Target, a bacterial protein of the Dopa 4,5-dioxygenase family: MSPEDIREYHAHIYYDAETQRAAAELRAALAERFDVALGRWRDEPVGPHPKAMYQVAFTPELFAEFVPWLMLNRRGLTILVHPDTGQDVPDHEDHPLWLGEKLDLDIEKLRAFARA

Starting binder, a nanobody numbered sequentially along its chain: QVQLQESGGGSVQPGGSLTLSCAASGYTDSNYAMGWFRQAPGKENEGVAAITAKGRYTTYADSVKGRFTISRDNAKDTVYLRMNSLKPEDTAIYYCASVWGIRLGTDTAGYWGQGTQVTVSS

Backbone model:
């Protein structure tokens, strides 16, 4: 698979009760600065994600600007960046880019969705 | 709550043109990316086009590329789908939706409009 086949990337910004304000400030800042697609606040774990988070979908054209900006402005939050290749398991298991602490994703939950 | 209302549907002959509008109302705390989806008789709902929150990036299904154009006017809270060179296979109910991704999957949709019918026949 070529990088040219990637149509979008996802960034997941993880938070908990103590960091929710930092996550809200980051969300407002990135939405003001970049032209992205924001997902909902997910206050309970969903899918493979072990913590609360929200998703930001962005185009490959933004990668070189957006990802360094996240590195500098993440406010100590853990962020998962991965491509959307159409294959959820490899996207999360083989192709992650972690900013901050690497979390233990529930990959088996993704495999269960693929078999169903 | 955000409400989305489509308009501009109707009947046209093959080769004709229509422009669909999607007016957003209600309170939101941020601009959202938007998409157009369609469901033809006996078929599953499919993504047609998507546009990012500020309008800079767009995605199109291969079947409509070069014929359809998505655009937005954020001062009017309105998203448009200009459809040119219409074909009978474009006959469907067209829905606008807020989206959290621009890859045209229906799984990316959050808020949906109620739909507007487009019929292309002689």
């Amino acid at each position: 698979m070529s990088p040219e086949d990637i149509r979008e990337y996802h960034a997941h910004i993880y938070y908990d009760a103590e960091t929710q304000r930092a996550a809200a400030e980051l969300r407002a800042a990135l939405a003001e600065r970049f032209d992205v697609a924001l997902g909902r606040w997910r206050d309970e774990p969903v899918g493979p994600h072990p913590k609360a988070m929200y998703q930001v979908a962005f185009t490959p054209e933004l990668f070189a600007e957006f990802v360094p900006w996240l590195m500098l402005n993440r406010r100590g939050l853990t962020i998962l960046v991965h491509p959307d290749t159409g294959q959820d398991v490899p996207d999360h298991e083989d192709h992650p880019l972690w900013l901050g602490e690497k979390l233990d994703l529930d990959i088996e939950k993704l495999r269960a969705f693929a078999r169903a | 709550q955000v409400q989305l209302q489509e308009s501009g549907g109707g009947s046209v002959q093959p080769g004709g043109s229509l422009t669909l509008s999607c007016a957003a109302s209600g309170y939101t705390d941020s601009n959202y990316a938007m998409g157009w989806f369609r469901q033809a008789p006996g078929k599953e709902n499919e993504g047609v086009a998507a546009i990012t929150a500020k309008g800079r990036y767009t995605t199109y299904a291969d079947s409509v590329k070069g014929r359809f154009t998505i655009s937005r006017d954020n001062a009017k809270d309105t998203v448009y789908l200009r459809m040119n060179s219409l074909k009978p296979e474009d006959t469907a109910i067209y829905y606008c939706a807020s989206v959290w991704g621009i890859r045209l999957g229906t799984d990316t949709a959050g808020y949906w409009g109620q739909g507007t019918q487009v019929t292309v026949s002689s």

The site centres on the target's loop from F34 to W41. The binder's CDR2 gathers around target D35, while CDR3 reaches target G39 and the strand residues E8, Q55 and D84. All structures and binding effects here are model predictions, not experimental findings. Each mutant is compared with the template, meaning the best design so far, and every swap is in the binder.

## Mutant 1

Suppose T to V at position 59 and R to K at position 103 were present. Would the nanobody become a poorer binder?

Prediction: No, about as good as before, and the template stays. Binder T59 in CDR2 only grazes target R7, and valine makes no lasting contact. In CDR3, K103 loses arginine's backbone hydrogen bond to target E8 but keeps the salt bridges to target E8 and D84. Preserving the positive charge probably suffices.

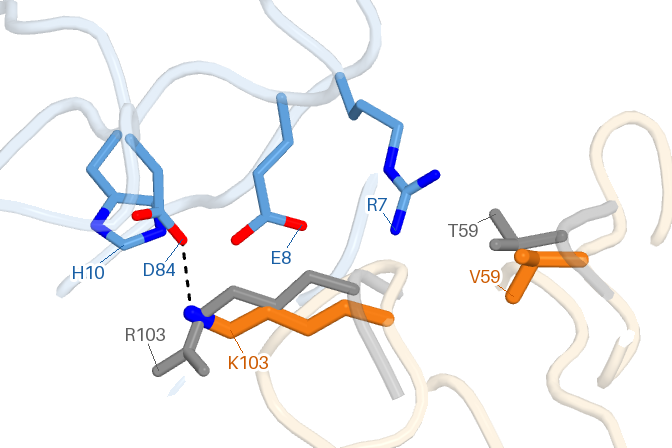
The swaps at positions 59 and 103 near target R7, E8 and D84, with old side chains gray, new ones orange and target residues blue. Each close-up shows one of several predicted models, with close polar atoms joined by dashes; the text goes by what most predictions agree on, which may be fewer bonds.

## Mutant 2

Compare the template with a mutant carrying R to N at position 103 and L to E at position 104. Which binds more tightly?

Prediction: The template, by far. The mutant has no reliable modelled pose. Asparagine cannot form binder R103's salt bridges, and glutamate replaces a leucine that had no stable contact. Making CDR3 more negative beside target E8 and D84 is a plausible cause, though neither swap is tested alone.

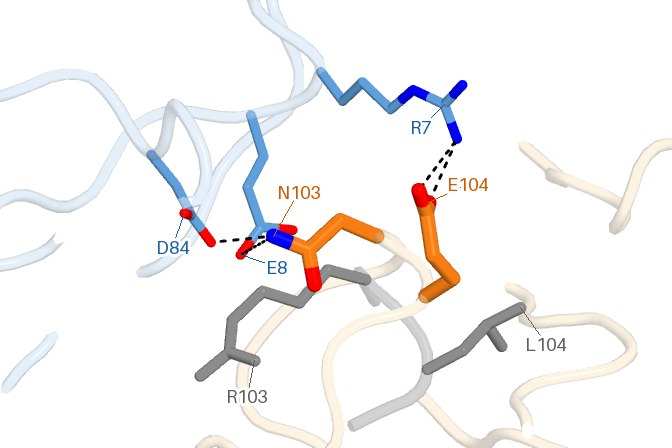
The swaps at positions 103 and 104 near target R7, E8 and D84.

## Mutant 3

Would ordering W to L at position 100 give me a better binder than I have now?

Prediction: No, a much worse one. Binder W100 in CDR3 rests against target G39 and Q55, and with leucine the model cannot place the binder confidently. Leucine may fit that surface poorly, which need not mean that only a large ring will do.

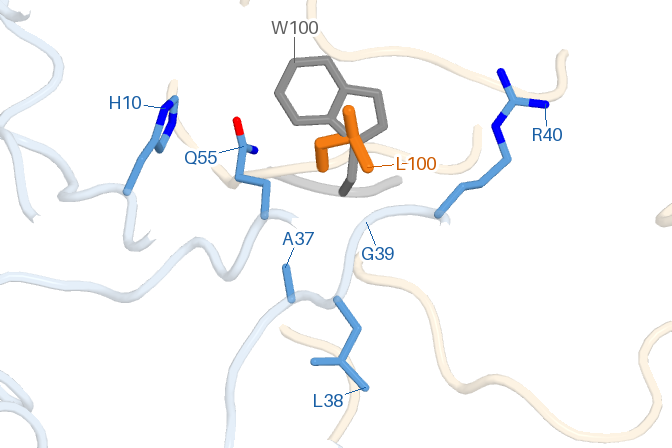
W to L at position 100 near target L38, G39 and Q55.

## Mutant 4

Would a mutant with S to F at position 30 and Y to N at position 57 be preferred for engaging the target?

Prediction: No, the template binds far better, and the mutant's pose is uncertain. Binder S30 in CDR1 only brushes target L38, whereas binder Y57 in CDR2 lies against target D35, T59, E61 and L62. Losing that broad ring is the likelier problem, but the bulky phenylalanine could contribute.

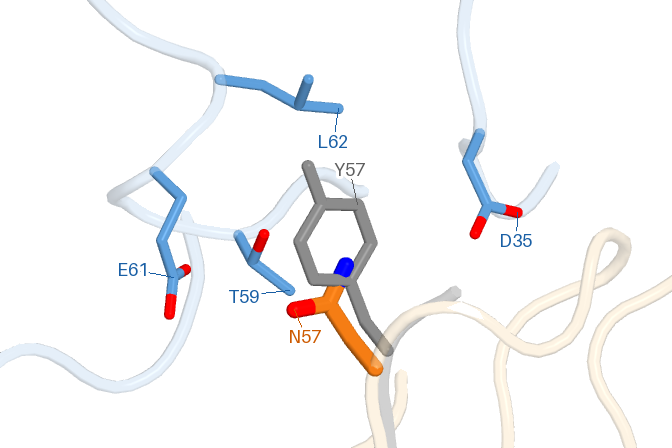
Y to N at position 57 near target D35, T59, E61 and L62.

## Mutant 5

If the template acquires R to T at position 56 and Y to R at position 57, which way would binding move?

Prediction: Sharply downward, with no dependable pose. Binder R56 sits against target D35 and hydrogen-bonds to it through the backbone, a bond threonine could in principle keep. The tyrosine ring goes too, so the effects cannot be separated here.

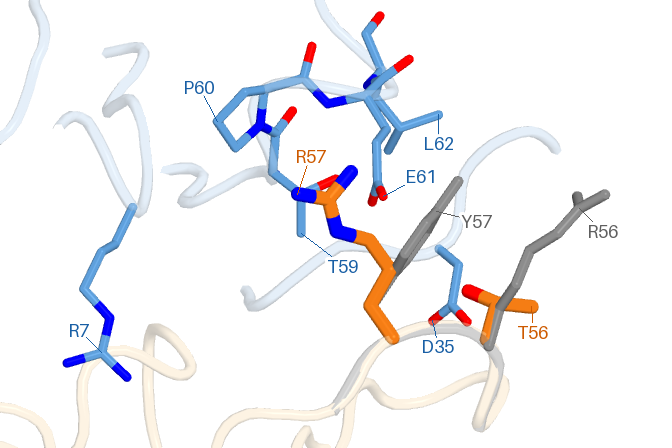
The swaps at positions 56 and 57, laid onto the template's pose near target D35, T59, E61 and L62.

## Mutant 6

How does a mutant with W to S at position 100 and L to D at position 104 stack up against the template?

Prediction: Behind it. Binder S100 trades tryptophan's packing for a backbone hydrogen bond to target Q55, while D104, like the leucine, finds no steady partner. Binder R103 loses its salt bridge to target E8, though it gains contact with target R7. Either lost packing or added negative charge could be responsible.

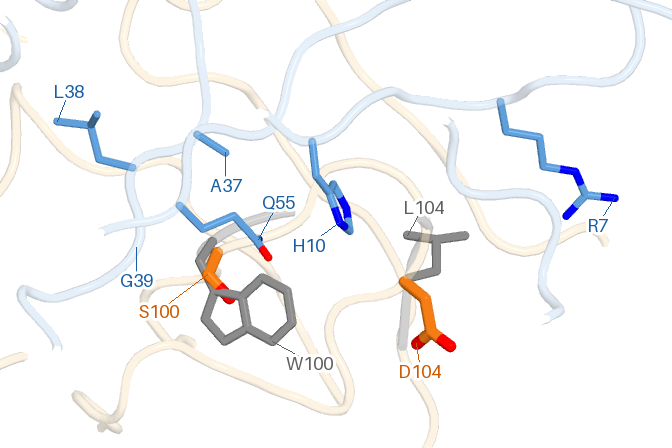
The swaps at positions 100 and 104 near target R7, G39 and Q55.

## Mutant 7

Suppose I to M at position 102 were present. Would this be a poorer binder?

Prediction: No, about the same, so the template stands. Both residues hydrogen-bond to target E8 through the backbone, which may explain the tolerance. Binder R103 loses its contacts with target E8, and binder D29 gains a hydrogen bond to target W41, with no net effect.

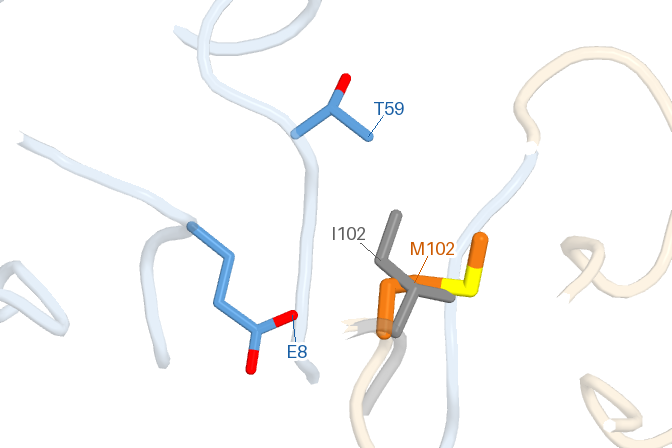
I to M at position 102 near target E8 and T59.

## Mutant 8

Which binds more tightly, the template or a mutant with only Y to R at position 57?

Prediction: The template, by a wide margin. This swap alone leaves the binder without a credible pose. Although a positive charge might seem suited to target D35 and E61, the patch, which includes target T59 and L62, appears to favor tyrosine's flat ring.

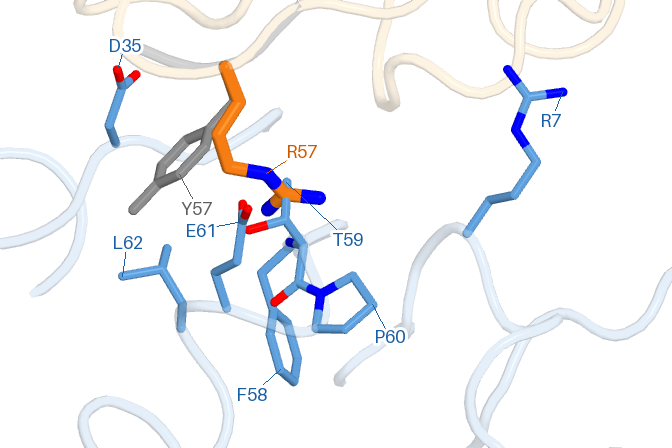
Y to R at position 57, laid onto the template's pose near target D35, T59, E61 and L62.

## Mutant 9

Would ordering V to L at position 99 give me a better binder?

Prediction: No, a worse one. Both side chains merely skim target A37 and L38. Elsewhere, binder T52, R56 and Y57 stop packing against target D35, while binder I102 gains contact with target E8 and A57. The larger residue may shift the binder and loosen CDR2's hold.

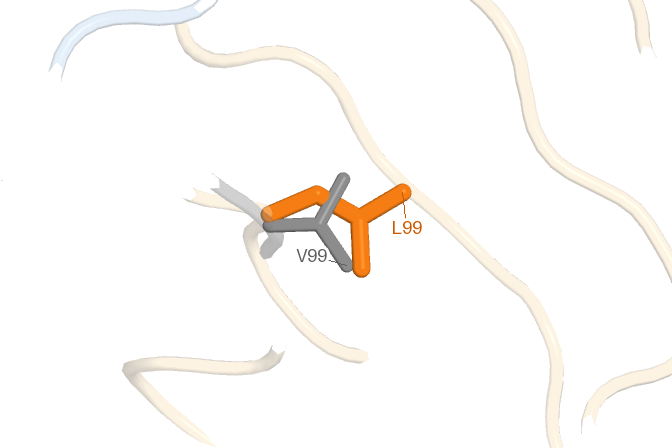
V to L at position 99, with no target residue close enough to be drawn.

## Mutant 10

Would a mutant with G to S at position 101 and I to L at position 102 be preferred over the template?

Prediction: Yes, it binds better and becomes the template. Binder G101 hardly reaches target E8, whereas serine hydrogen-bonds to it, and L102 keeps the backbone bond to that same glutamate. Binder R103 gives up its contacts there. A small hydroxyl suits a carboxylate, but this pair alone cannot assign the credit.

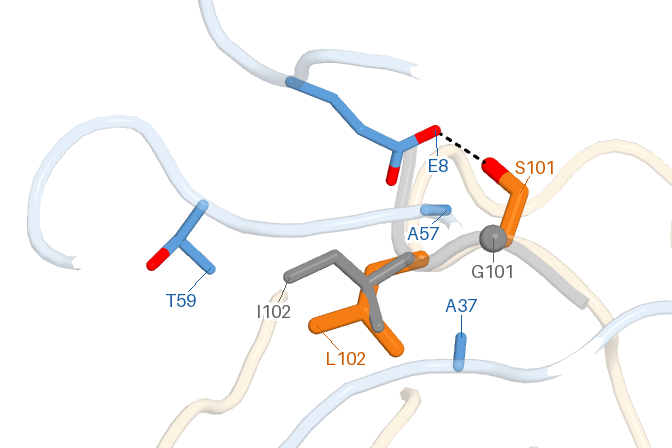
The swaps at positions 101 and 102 near target E8, A37 and A57.

## Mutant 11

If the template acquires G to H at position 55 and Y to Q at position 57, where does binding go?

Prediction: Steeply downward, and no convincing pose emerges. Binder G55 hydrogen-bonds to target D35 through its backbone, and histidine might crowd that turn. Losing the Y57 ring could also be enough by itself.

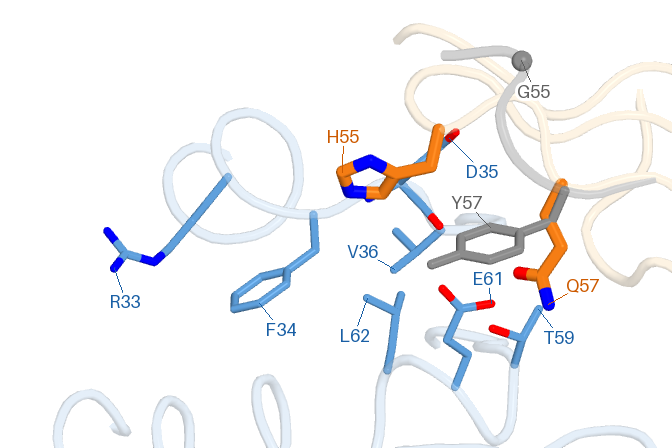
The swaps at positions 55 and 57, laid onto the template's pose near target F34, D35, T59 and L62.

## Mutant 12

How does T to L at position 52 stack up against the template?

Prediction: Roughly level, so the swap is not kept. Binder T52 in CDR2 hydrogen-bonds to target D35 and packs against it. Leucine lacks the hydroxyl but spreads across target D35, V36 and A37, and binder Y57 gains a backbone bond to target D35. These additions seem to offset the lost bond.

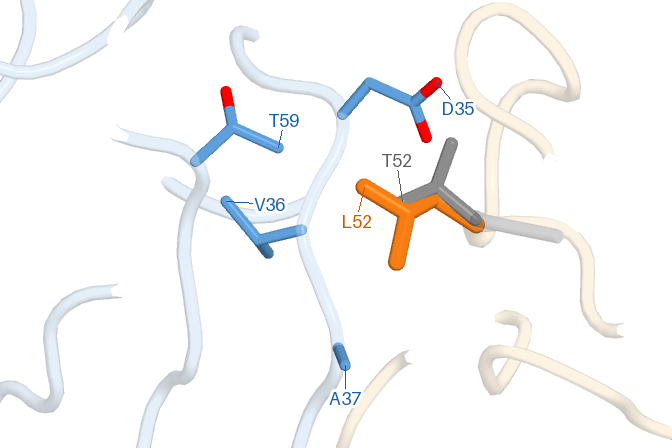
T to L at position 52 near target D35, V36 and A37.

## Mutant 13

Suppose G to S at position 55 were present. Would the nanobody bind more poorly?

Prediction: No, better, and this mutant is the new template. Serine keeps glycine's backbone bond to target D35. The gains appear elsewhere: binder S30 hydrogen-bonds to target R27, binder Y32 meets target L38, and binder Y111 meets target R40. Serine may steady the CDR2 turn, but the local contacts do not explain the improvement.

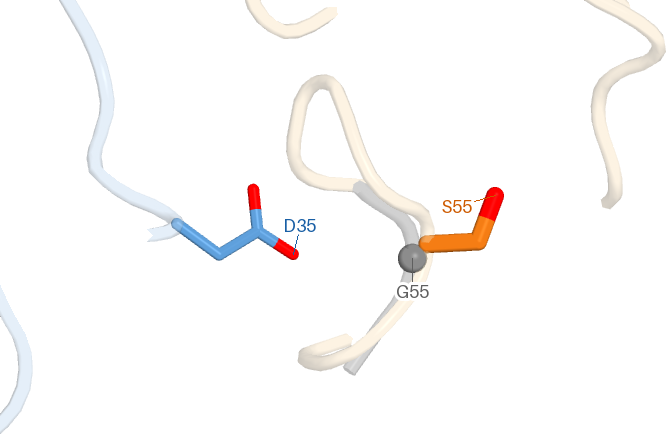
G to S at position 55 beside target D35.

## Mutant 14

Compare the template with a mutant carrying A to P at position 53 and W to P at position 100. Which binds more tightly?

Prediction: The mutant, and both prolines carry forward. Binder P53, lacking an amide hydrogen, gives up alanine's backbone bond to target D35 and rests on target V36. Binder P100 exchanges tryptophan's packing on target Q55 for a backbone bond to it. Proline may hold the loops in a favorable shape, as leucine or serine at 100 might not, though neither proline is tested alone.

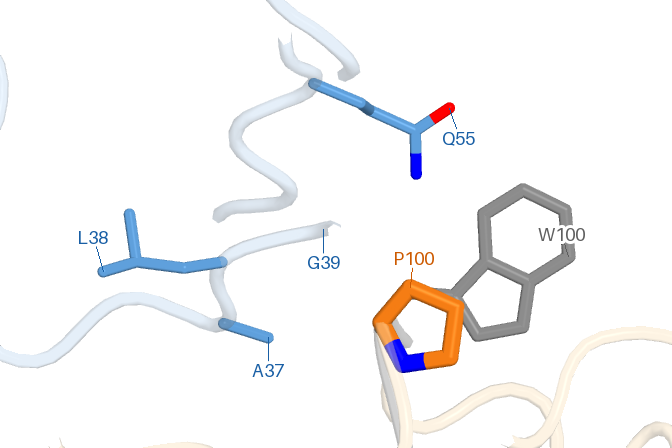
W to P at position 100 near target A37, G39 and Q55.

## Mutant 15

Would ordering T to G at position 52 give me a better binder than I have now?

Prediction: No, a far worse one. Glycine loses both threonine's hydrogen bond and its packing on target D35. In CDR1, binder D29 lets go of target W41, and binder Y32 of target R27 and L38. Since leucine is tolerated, the likely problem is the unfilled space more than the missing hydroxyl.

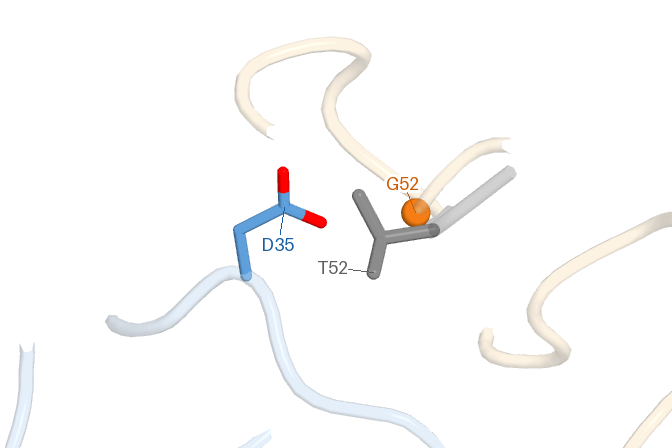
T to G at position 52 beside target D35.

## Mutant 16

Would a mutant with D to Q at position 29 and Y to H at position 32 be preferred for engaging the target?

Prediction: No, the template binds better. Binder D29 hydrogen-bonds to target W41, while binder Y32 bonds to target R27 and lies against target L38 and R40. Neither replacement holds a contact, and binder S30 also loses its bond to target R27. This edge of the site seems to suit the original CDR1 pair.

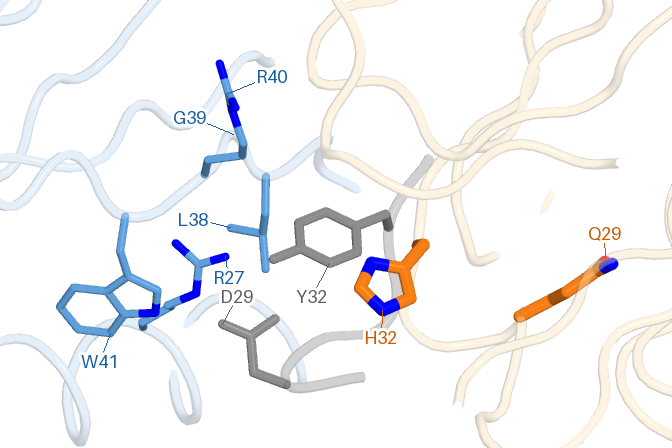
The swaps at positions 29 and 32 near target R27, L38, R40 and W41.

## Mutant 17

If the template acquires Y to L at position 32 and T to Q at position 52, which way would binding move?

Prediction: A long way down. Binder L32 keeps none of tyrosine's contacts. Binder Q52 leaves target D35 to pack on target V36 and A37 and hydrogen-bond to the backbone of target A37 and A57. Binder D29, S30 and A33 lose contacts too. The new bonds apparently cannot make up for a loosened CDR1, and either swap could be the cause.

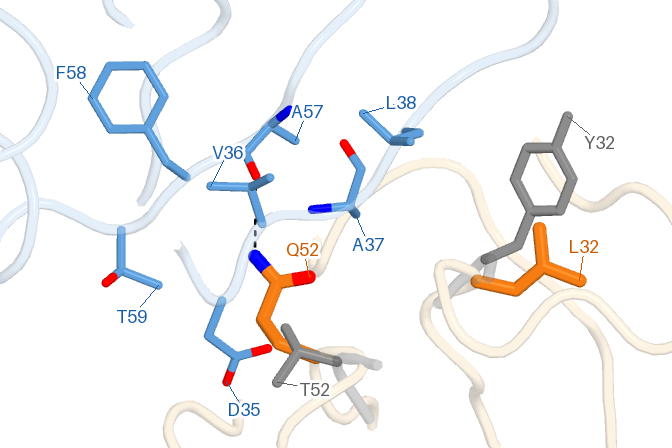
The swaps at positions 32 and 52 near target D35, V36, A37, L38 and A57.

## Mutant 18

How does S to G at position 101 stack up against the template?

Prediction: Far behind it. Restoring glycine removes the hydrogen bond to target E8, and binder D29 and Y32 lose contacts with target W41, R27 and L38. This single swap shows that serine matters in this template, probably by anchoring CDR3 and limiting its flexibility.

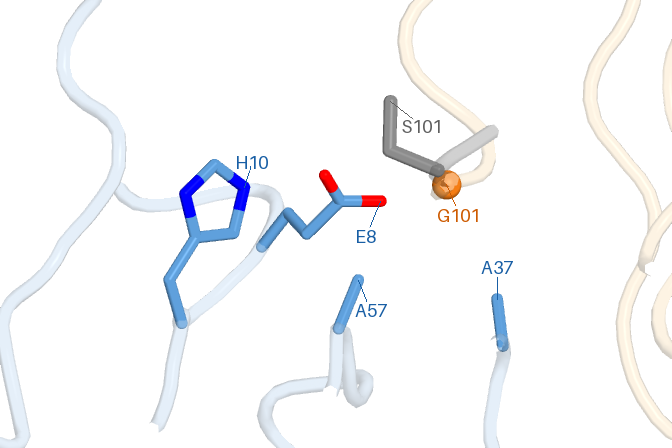
S to G at position 101 near target E8, A37 and A57.

## The resulting design

Mutant 14 is the best design overall: QVQLQESGGGSVQPGGSLTLSCAASGYTDSNYAMGWFRQAPGKENEGVAAITPKSRYTTYADSVKGRFTISRDNAKDTVYLRMNSLKPEDTAIYYCASVPSLRLGTDTAGYWGQGTQVTVSS

It carries A to P at position 53, G to S at 55, W to P at 100, G to S at 101 and I to L at 102. Its modelled interface is confident, and it is predicted to bind far better than the starting nanobody.

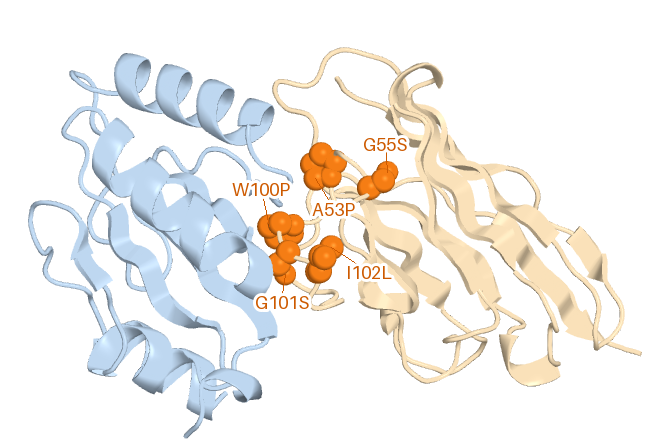
The final complex, with the target pale blue, the binder pale orange and the side chains that differ from the start as orange spheres.

## What this target wants

The predictions favor a CDR2 wrapped around target D35, with backbone bonds from binder positions 54 to 56, serine at 55 and tyrosine at 57. Position 52 needs a side chain that packs on that aspartate, such as threonine or leucine.

In CDR3, they favor serine at 101 bonded to target E8 and a positive charge at 103 for target D84. Position 102 binds through its backbone and appears to accept several hydrophobic residues. Prolines at 53 and 100 are favored as a pair. In CDR1, binder D29, S30 and Y32 hold target W41, R27, L38 and R40.

The predictions argue against replacing binder Y57, and against glycine at 52 or 101 and leucine at 99 or 100. Acidic residues at 104 and replacements of binder Y32 also fare poorly, though only ever in combination with other swaps.